# Side-chain replacements in an antibody Fv against a helix-turn-helix regulator

The target is a helix-turn-helix transcriptional regulator from Gammaproteobacteria, possibly a single domain of the protein.

Target sequence: MSLNRGRRIRKAMGQRHINKHYALAAAMGVSESAVSRWCQGGPMTLANVITLCEYLDVSADWLLLGRGGMEQHRQPTPWPAELPFPDLCDRARAHLMRVLQDPASGY

The binder is an antibody Fv with a heavy chain (HC) and a light chain (LC), each numbered sequentially.

Starting design: VH: EVQLVESGGGLVQPDGSLRLSCAVSGYSITSIGIWNWIRQAPGKGLEWVASVTYRGNIFYNPSVKGRITISRDDSKNTFYLQMNSLRAEDTAVYYCARSRLNIIKNGFDVWGQGTLVTVSS VL: DIQLTQSPSSLSASVGDRVTITCRASQSIDPDYGNTLNWYQQKPGKAPKLLIYAASRLESGVPSRFSGSGSGTDFTLTISSLQPEDFATYYCQQGSPQSRTFGQGTKVEIK

A model of the two together, with the target as the first chain:
């Protein structure tokens, strides 16, 4: 359960001009009540999280954790010469975003 | 590089049947996306025929409902268009195309080269 | 279904000309359904190529002389300075996962 995740879902929908839950539900092949539950912080399957992030074109890191920007996934992660712990986290985040964005990934 | 290749077109008699195939390479048809058939009659515009999503949801143009079936074979990374009871108006080049399941980037971004179906008298 | 009507159906133009093509929808293109307006270029014997998505966003690899604008029922594709490779037929297209339709096409020919 995450009320903050529900708020971010509603914010993402607003940014994509989706004013109605039924529109998102139809696009994702889910019930309108499922979308309403997600907007209130209710549980989501991993498959639905992936589809939601892809459809709304938003960062999974931002959606799930509130970290980074909504559209962070659109930018490549900088790749410095060394591998400090913060750099490894950035690379892992970028890889997850590319997997969620890349239809060929099979994820 | 993602590539789509249609096959199975040809000459067919009225009321006949034909199955078109779209072989996909460089991308899994089970990955997030929508797999589409679009047709174009000679000298005419484009007409969407059918789609199947990566989850298996199917949508048809009402003009072809009941005569045309879209399907897929995930093990062959291929999707199909089964056309029955063919009529002269079904004569067209048939394209397969991918669209992203993405509200912003929802156009048909990868196309095959097309396969001609001719329904002769 | 939403019908799309393009104007003009054909036009003749010279290299360097500014070309404007319009697409009018029978109903508002409703973002509540994830419904946007896309533009395609098709050359004879070739598959269509996506130029513009979401009414105004340029597809990767498409020259910046192409631009799109509009909302609601009225949309425009503009080619700011026509090049020899731009003589083709252009289509608008709207759709959600459940339904997609194309305009009838606009043929751009060399004068």
């Amino acid at each position: 359960m995450s009320l903050n995740r529900g708020r971010r879902i509603r914010k993402a929908m607003g940014q994509r001009h989706i004013n109605k839950h039924y529109a998102l539900a139809a696009a994702m092949g889910v019930s309108e009540s499922a979308v309403s539950r997600w907007c209130q912080g209710g549980p989501m399957t991993l498959a639905n999280v992936i589809t939601l992030c892809e459809y709304l074109d938003v960062s999974a890191d931002w959606l799930l954790l509130g970290r980074g920007g909504m559209e962070q996934h659109r930018q490549p992660t900088p790749w410095p010469a060394e591998l400090p712990f913060p750099d490894l986290c950035d690379r892992a985040r970028a890889h997850l975003m590319r997997v969620l964005q890349d239809p060929a990934s099979g994820y | 590089e993602v590539q789509l290749v249609e096959s199975g077109g040809g000459l067919v008699q009225p009321d006949g049947s034909l199955r078109l195939s779209c072989a996909v390479s460089g991308y899994s048809i089970t990955s997030i996306g929508i797999w589409n058939w679009i047709r174009q009659a000679p000298g005419k515009g484009l007409e969407w025929v059918a789609s199947v999503t990566y989850r298996g949801n199917i949508f048809y143009n009402p003009s072809v409902k009941g005569r045309i079936t879209i399907s897929r074979d995930d093990s062959k990374n291929t999707f199909y268009l089964q056309m029955n009871s063919l009529r002269a108006e079904d004569t067209a080049v048939y394209y397969c195309a991918r669209s992203r399941l993405n509200i912003i980037k929802n156009g048909f971004d990868v196309w095959g080269q097309g396969t001609l179906v001719t329904v002769s008298s | 279904d939403i019908q799309l009507t393009q104007s003009p159906s054909s036009l003749s133009a010279s290299v360097g000309d500014r070309v404007t093509i319009t697409c009018r929808a029978s109903q508002s293109i409703d973002p509540d359904y994830g419904n946007t307006l896309n533009w395609y270029q098709q050359k004879p014997g070739k598959a269509p190529k996506l130029l513009i998505y979401a009414a105004s966003r340029l597809e990767s690899g498409v020259p910046s002389r192409f631009s799109g604008s509009g909302s609601g029922t009225d949309f425009t594709l503009t080619i700011s300075s026509l090049q020899p490779e731009d003589f083709a037929t252009y289509y608008c297209q709207q759709g959600s996962p459940q339904s997609r339709t194309f305009g009838q096409g606009t043929k751009v020919e060399i004068k």

The site comprises target helix residues R16, Y22, A23, A27, M28, I50, T51, E54, Y55, L56 and R74, and loop residues H17, I18, G29 and D57. All structures and binding effects here are predicted by computation, not measured in a laboratory.

Each step modifies the working design, the best so far. Initially this is the starting Fv, which cannot be placed reliably on the target.

## Step 1: HC L101D

HC L101D, in CDR-H3, underperforms in silico and is dropped. A carboxylate replaces a hydrophobic side chain, but neither version docks reliably, so contacts cannot explain the loss.

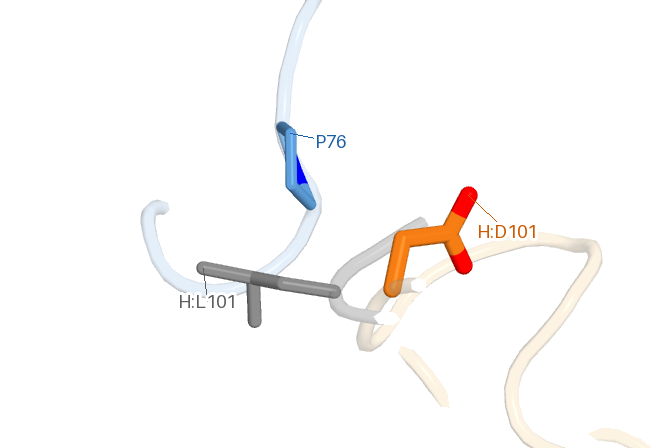
HC L101D near target P76, with the old binder laid onto the new pose; in close-ups the old side chain is gray, the new one orange and target residues blue. Here and below, any dashes link polar atoms that lie close in one sampled model; the discussion ignores those that don't recur across predictions.

## Step 2: HC N102Y

HC N102Y comes out behind in the prediction, so asparagine stays. The replacement trades a small CDR-H3 amide for a bulky ring. Placement is uncertain before and after, leaving the cause open.

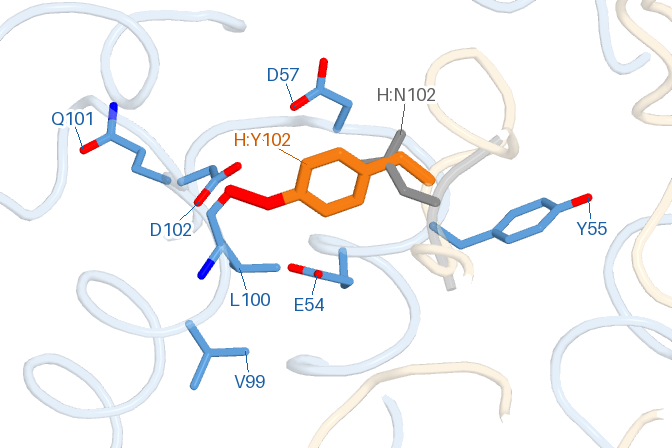
HC N102Y with target E54, Y55, D57 and V99 through D102.

## Step 3: HC Y27F

With HC Y27F, the modelled interaction is essentially unchanged. Removing this CDR-H1 hydroxyl leaves the binding mode unresolved, and the starting Fv remains the working design.

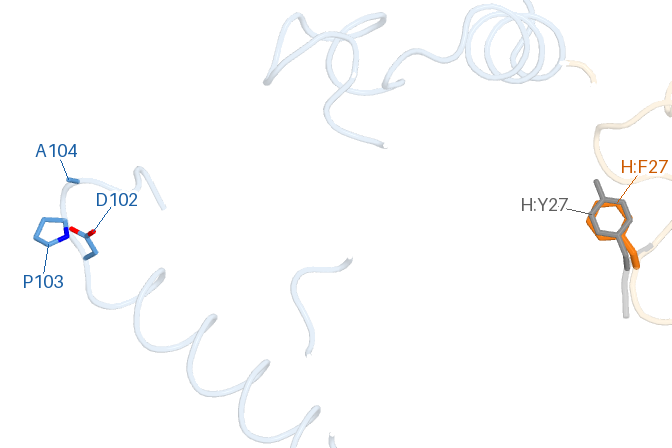
HC Y27F with target D102, P103 and A104.

## Step 4: HC Y54F + LC D32S

HC Y54F + LC D32S outperforms the starting Fv in silico, and a defined complex emerges. In CDR-H2, HC F54 rests against target T51. In CDR-L1, LC S32 lies against target H17 and hydrogen-bonds to its backbone.

Losing a hydroxyl may ease burial of the ring, and serine can donate a hydrogen bond to a backbone carbonyl, which a charged aspartate side chain cannot. Either could matter. Both enter the working design.

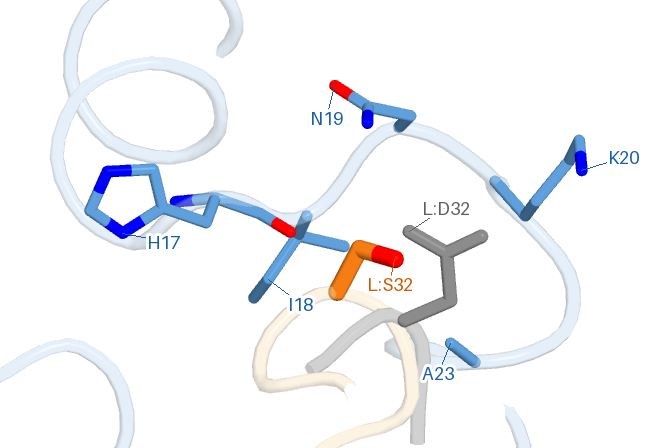
LC D32S with target H17, I18, N19, K20 and A23.

## Step 5: HC R55W + LC S32H

The modelled interaction gets much weaker with HC R55W + LC S32H, and the pair is discarded. HC R55, in CDR-H2, had hydrogen-bonded to target N48, T51 and the M28 backbone, while LC S32 engaged target H17. The variant has no dependable placement. Tryptophan lacks arginine's flexible array of donors, and histidine may crowd the serine's spot, but their effects cannot be separated.

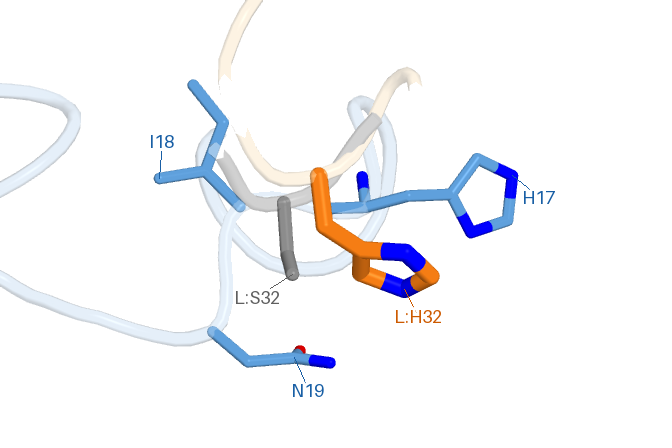
LC S32H with target H17, I18 and N19.

## Step 6: HC L101T + HC I103F

HC L101T + HC I103F falls far behind in the prediction and is not kept. Within CDR-H3, HC L101 had touched target Y55. HC I103 had nestled among target R16, I18, Y55 and L56, with a backbone-to-backbone hydrogen bond to Y55. Docking now becomes uncertain. Threonine offers less nonpolar surface, and phenylalanine may not fit where the branched isoleucine sits.

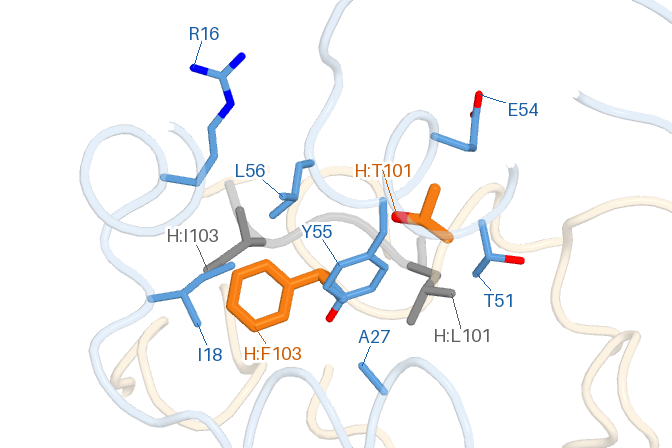
HC L101T and HC I103F with target R16, I18, A27, T51, E54, Y55 and L56.

## Step 7: HC R55D

HC R55D underperforms heavily in silico, so arginine stays. The complex loses its definition, leaving no dependable counterpart to the bonds with target N48, T51 and the M28 backbone. Aspartate is short and oppositely charged. Like the tryptophan in step 5, it probably cannot reproduce arginine's hydrogen bonding.

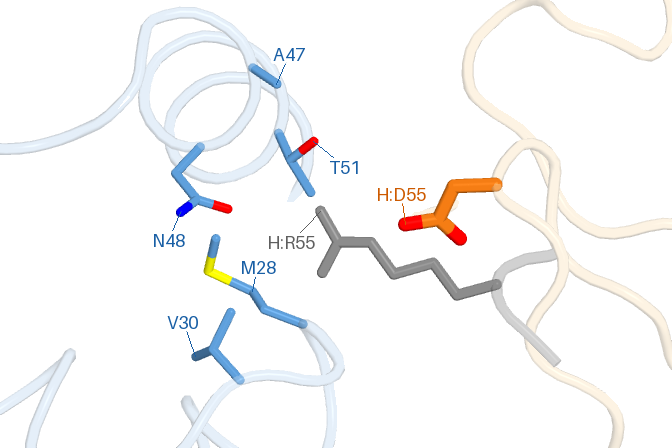
HC R55D with target M28, V30, A47, N48 and T51.

## Step 8: HC L101F

With HC L101F, the modelled interaction gets stronger. Leucine reached only target Y55, whereas phenylalanine also covers A27, M28 and T51. The broader ring appears to fill a largely nonpolar patch between helices, consistent with the setbacks of variants carrying aspartate or threonine here. HC F101 joins the working design.

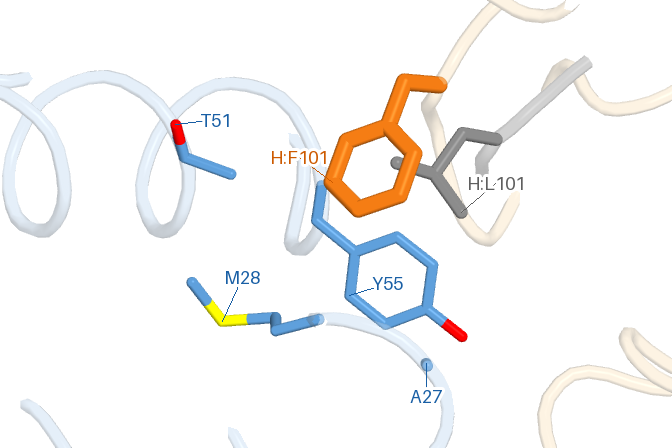
HC L101F with target A27, M28, T51 and Y55.

## Step 9: LC Y33F + LC R57S

LC Y33F + LC R57S comes out ahead in the prediction, and both are carried forward. In CDR-L1, LC Y33 only grazed target Y22 and A23, while F33 settles against them. In CDR-L2, LC R57 stood near the likewise positive target R74, while S57 makes no lasting contact. Closer nonpolar packing and reduced repulsion are both plausible contributors.

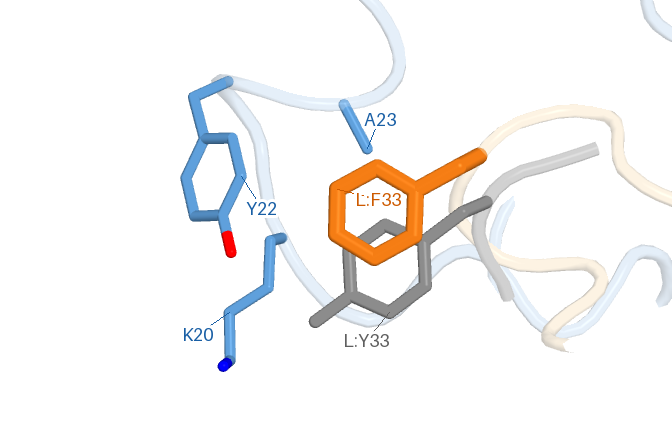
LC Y33F with target K20, Y22 and A23.

## Step 10: HC T53D

HC T53D outperforms the working design in silico and is adopted. Neither residue at this CDR-H2 position contacts the target consistently. However, nearby HC R55 gains a hydrogen bond to the target A27 backbone, giving up its bonds to N48 and T51 and its packing against T51. The aspartate may act indirectly by reorienting the arginine, though the contacts alone do not show why this trade helps.

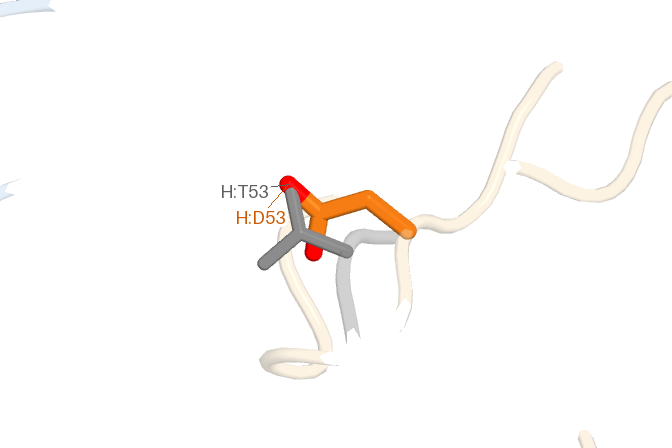
HC T53D, with no target residue close enough to be drawn.

## Step 11: HC I58T

HC I58T comes out about level in the prediction, and isoleucine is retained. Neither side chain at this CDR-H2 position has a persistent target partner, which may explain the indifference to polarity.

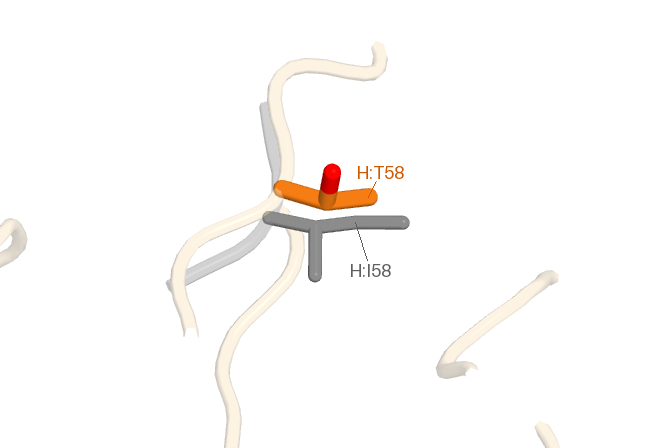
HC I58T, with no target residue near enough to be shown.

## Step 12: HC F101Y + HC I103Y

HC F101Y + HC I103Y makes the modelled interaction much weaker and is rejected. HC F101 had covered target A27, T51 and Y55, and HC I103 had occupied its niche beside target I18 and L56. The variant cannot be positioned reliably. A hydroxyl at 101 may be costly to bury, or a ring at 103 may be too large, as suspected in step 6.

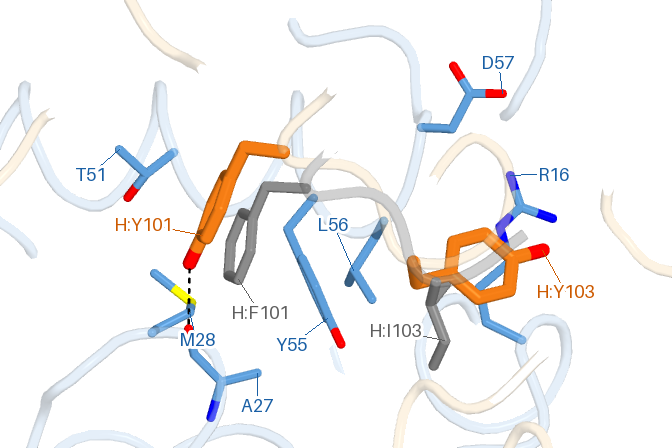
HC F101Y and HC I103Y with target R16, A27, M28, T51, Y55, L56 and D57.

## Step 13: HC I103V + HC I104N

HC I103V + HC I104N comes out behind in the prediction and is dropped. HC V103 keeps the backbone bond to target Y55 and touches R16, I18 and Y55, but no longer reaches L56. Next along CDR-H3, HC I104 had leaned on target R16, which N104 merely brushes. HC N102 also loses its hydrogen bond to target D57. Together, the replacements seem to loosen the loop by removing nonpolar surface.

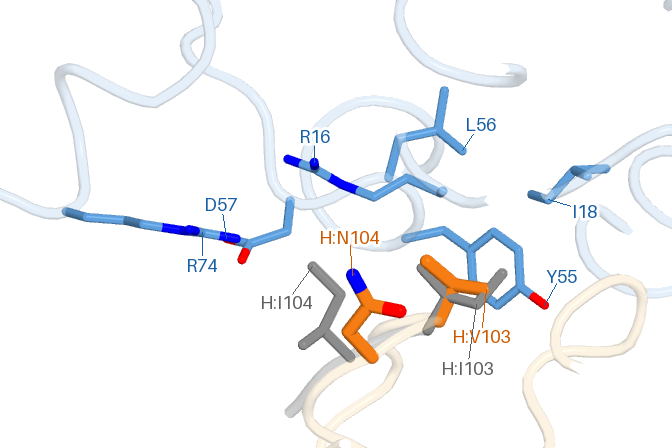
HC I103V and HC I104N with target R16, I18, Y55, L56, D57 and R74.

## Step 14: HC F101M + HC I104W

HC F101M + HC I104W underperforms by a wide margin in silico, and neither is kept. HC F101 had covered its patch around target Y55 and HC I104 had met target R16, but no trustworthy arrangement remains. Flexible methionine may substitute poorly for a flat ring, or tryptophan may be too bulky beside R16.

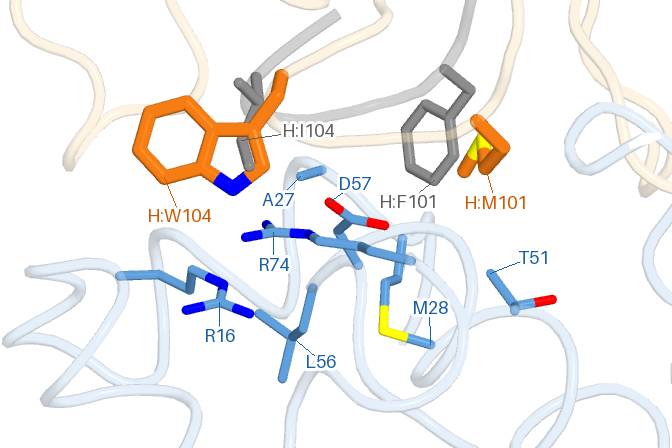
HC F101M and HC I104W with target R16, A27, M28, T51, L56, D57 and R74.

## Step 15: HC F101D + LC F33L

Under HC F101D + LC F33L, the modelled interaction weakens sharply, so both phenylalanines stay. The rings had covered separate patches, target A27, T51 and Y55 for the HC and target Y22 and A23 for the LC. Placement is now unreliable. A charge on the first patch is a likely liability, in keeping with step 1, while leucine's own effect is unknown.

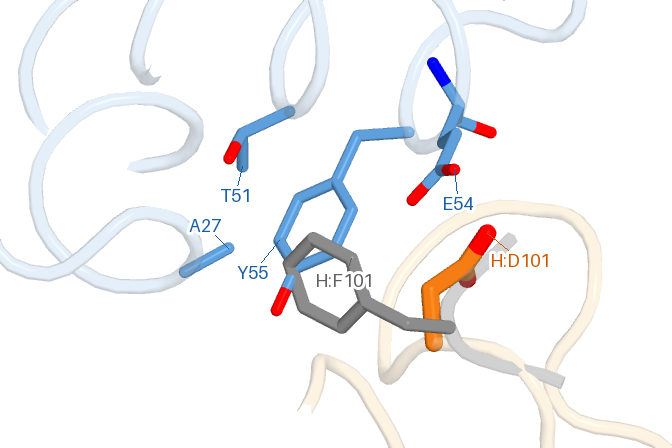
HC F101D with target A27, T51, E54 and Y55.

## Step 16: HC I32W + LC G34N

HC I32W + LC G34N lands behind the working design in the prediction and is set aside. In CDR-H1, HC W32 adds target T51 to the I50 and E54 contacts that isoleucine made. In CDR-L1, LC N34 hydrogen-bonds to target Y55, which glycine only skimmed. LC S32 regains its bond to the target H17 backbone, but LC F33 loses target A23. The added contacts do not explain the decline, although the larger side chains may disturb the existing fit.

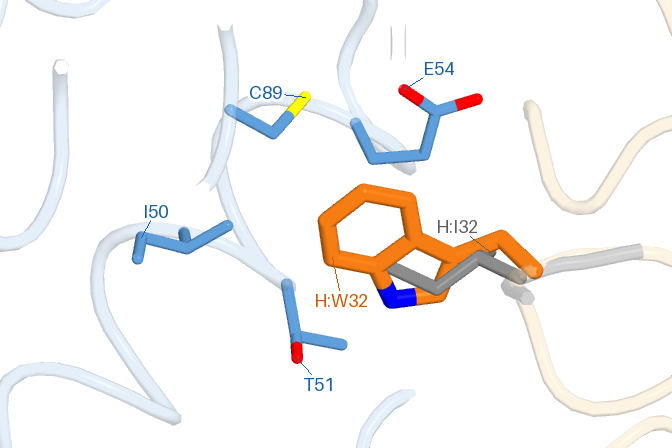
HC I32W with target I50, T51, E54 and C89, with the old binder laid onto the new pose.

## The final design

The best design is the one reached in step 10, carrying HC T53D + Y54F + L101F and LC D32S + Y33F + R57S. It far outperforms the starting Fv in silico, and its interface is predicted with confidence.

Final design: VH: EVQLVESGGGLVQPDGSLRLSCAVSGYSITSIGIWNWIRQAPGKGLEWVASVDFRGNIFYNPSVKGRITISRDDSKNTFYLQMNSLRAEDTAVYYCARSRFNIIKNGFDVWGQGTLVTVSS VL: DIQLTQSPSSLSASVGDRVTITCRASQSIDPSFGNTLNWYQQKPGKAPKLLIYAASSLESGVPSRFSGSGSGTDFTLTISSLQPEDFATYYCQQGSPQSRTFGQGTKVEIK

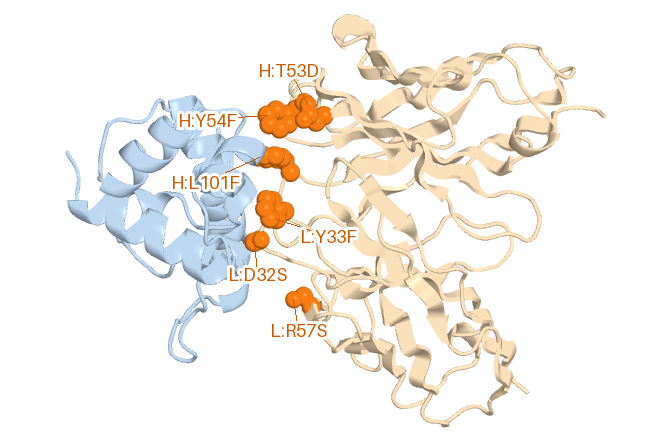
The final complex, with the target pale blue, the binder pale orange and side chains that differ from the start as orange spheres.

## What this target wants from a binder

The predictions favor an interface centered on CDR-H3. HC 101 does best as phenylalanine, over target A27, T51 and Y55. HC 103 suits isoleucine, which fits among target R16, I18, Y55 and L56 and pairs its backbone with Y55, while HC I104 adds nonpolar contact with R16. Polar residues hold the edge: HC N102 hydrogen-bonds to target D57 and the E54 backbone, and HC K105 forms a salt bridge with D57, despite lying near target R74.

Around this core, the predictions favor arginine at HC 55, bonding to the target A27 and M28 backbone, with aspartate nearby at HC 53. HC I32 rests on target I50 and E54, and LC F33 on target Y22 and A23. The serines at LC 32 and 57 and both HC F54 and LC F33 are supported only as members of pairs.

The predictions disfavor aspartate at HC 55 or 101 and, on evidence from paired replacements, rings at HC 103, a trimmed HC 103–104 segment and a positive charge at LC 57. Extra bulk and extra contacts do not by themselves strengthen predicted binding.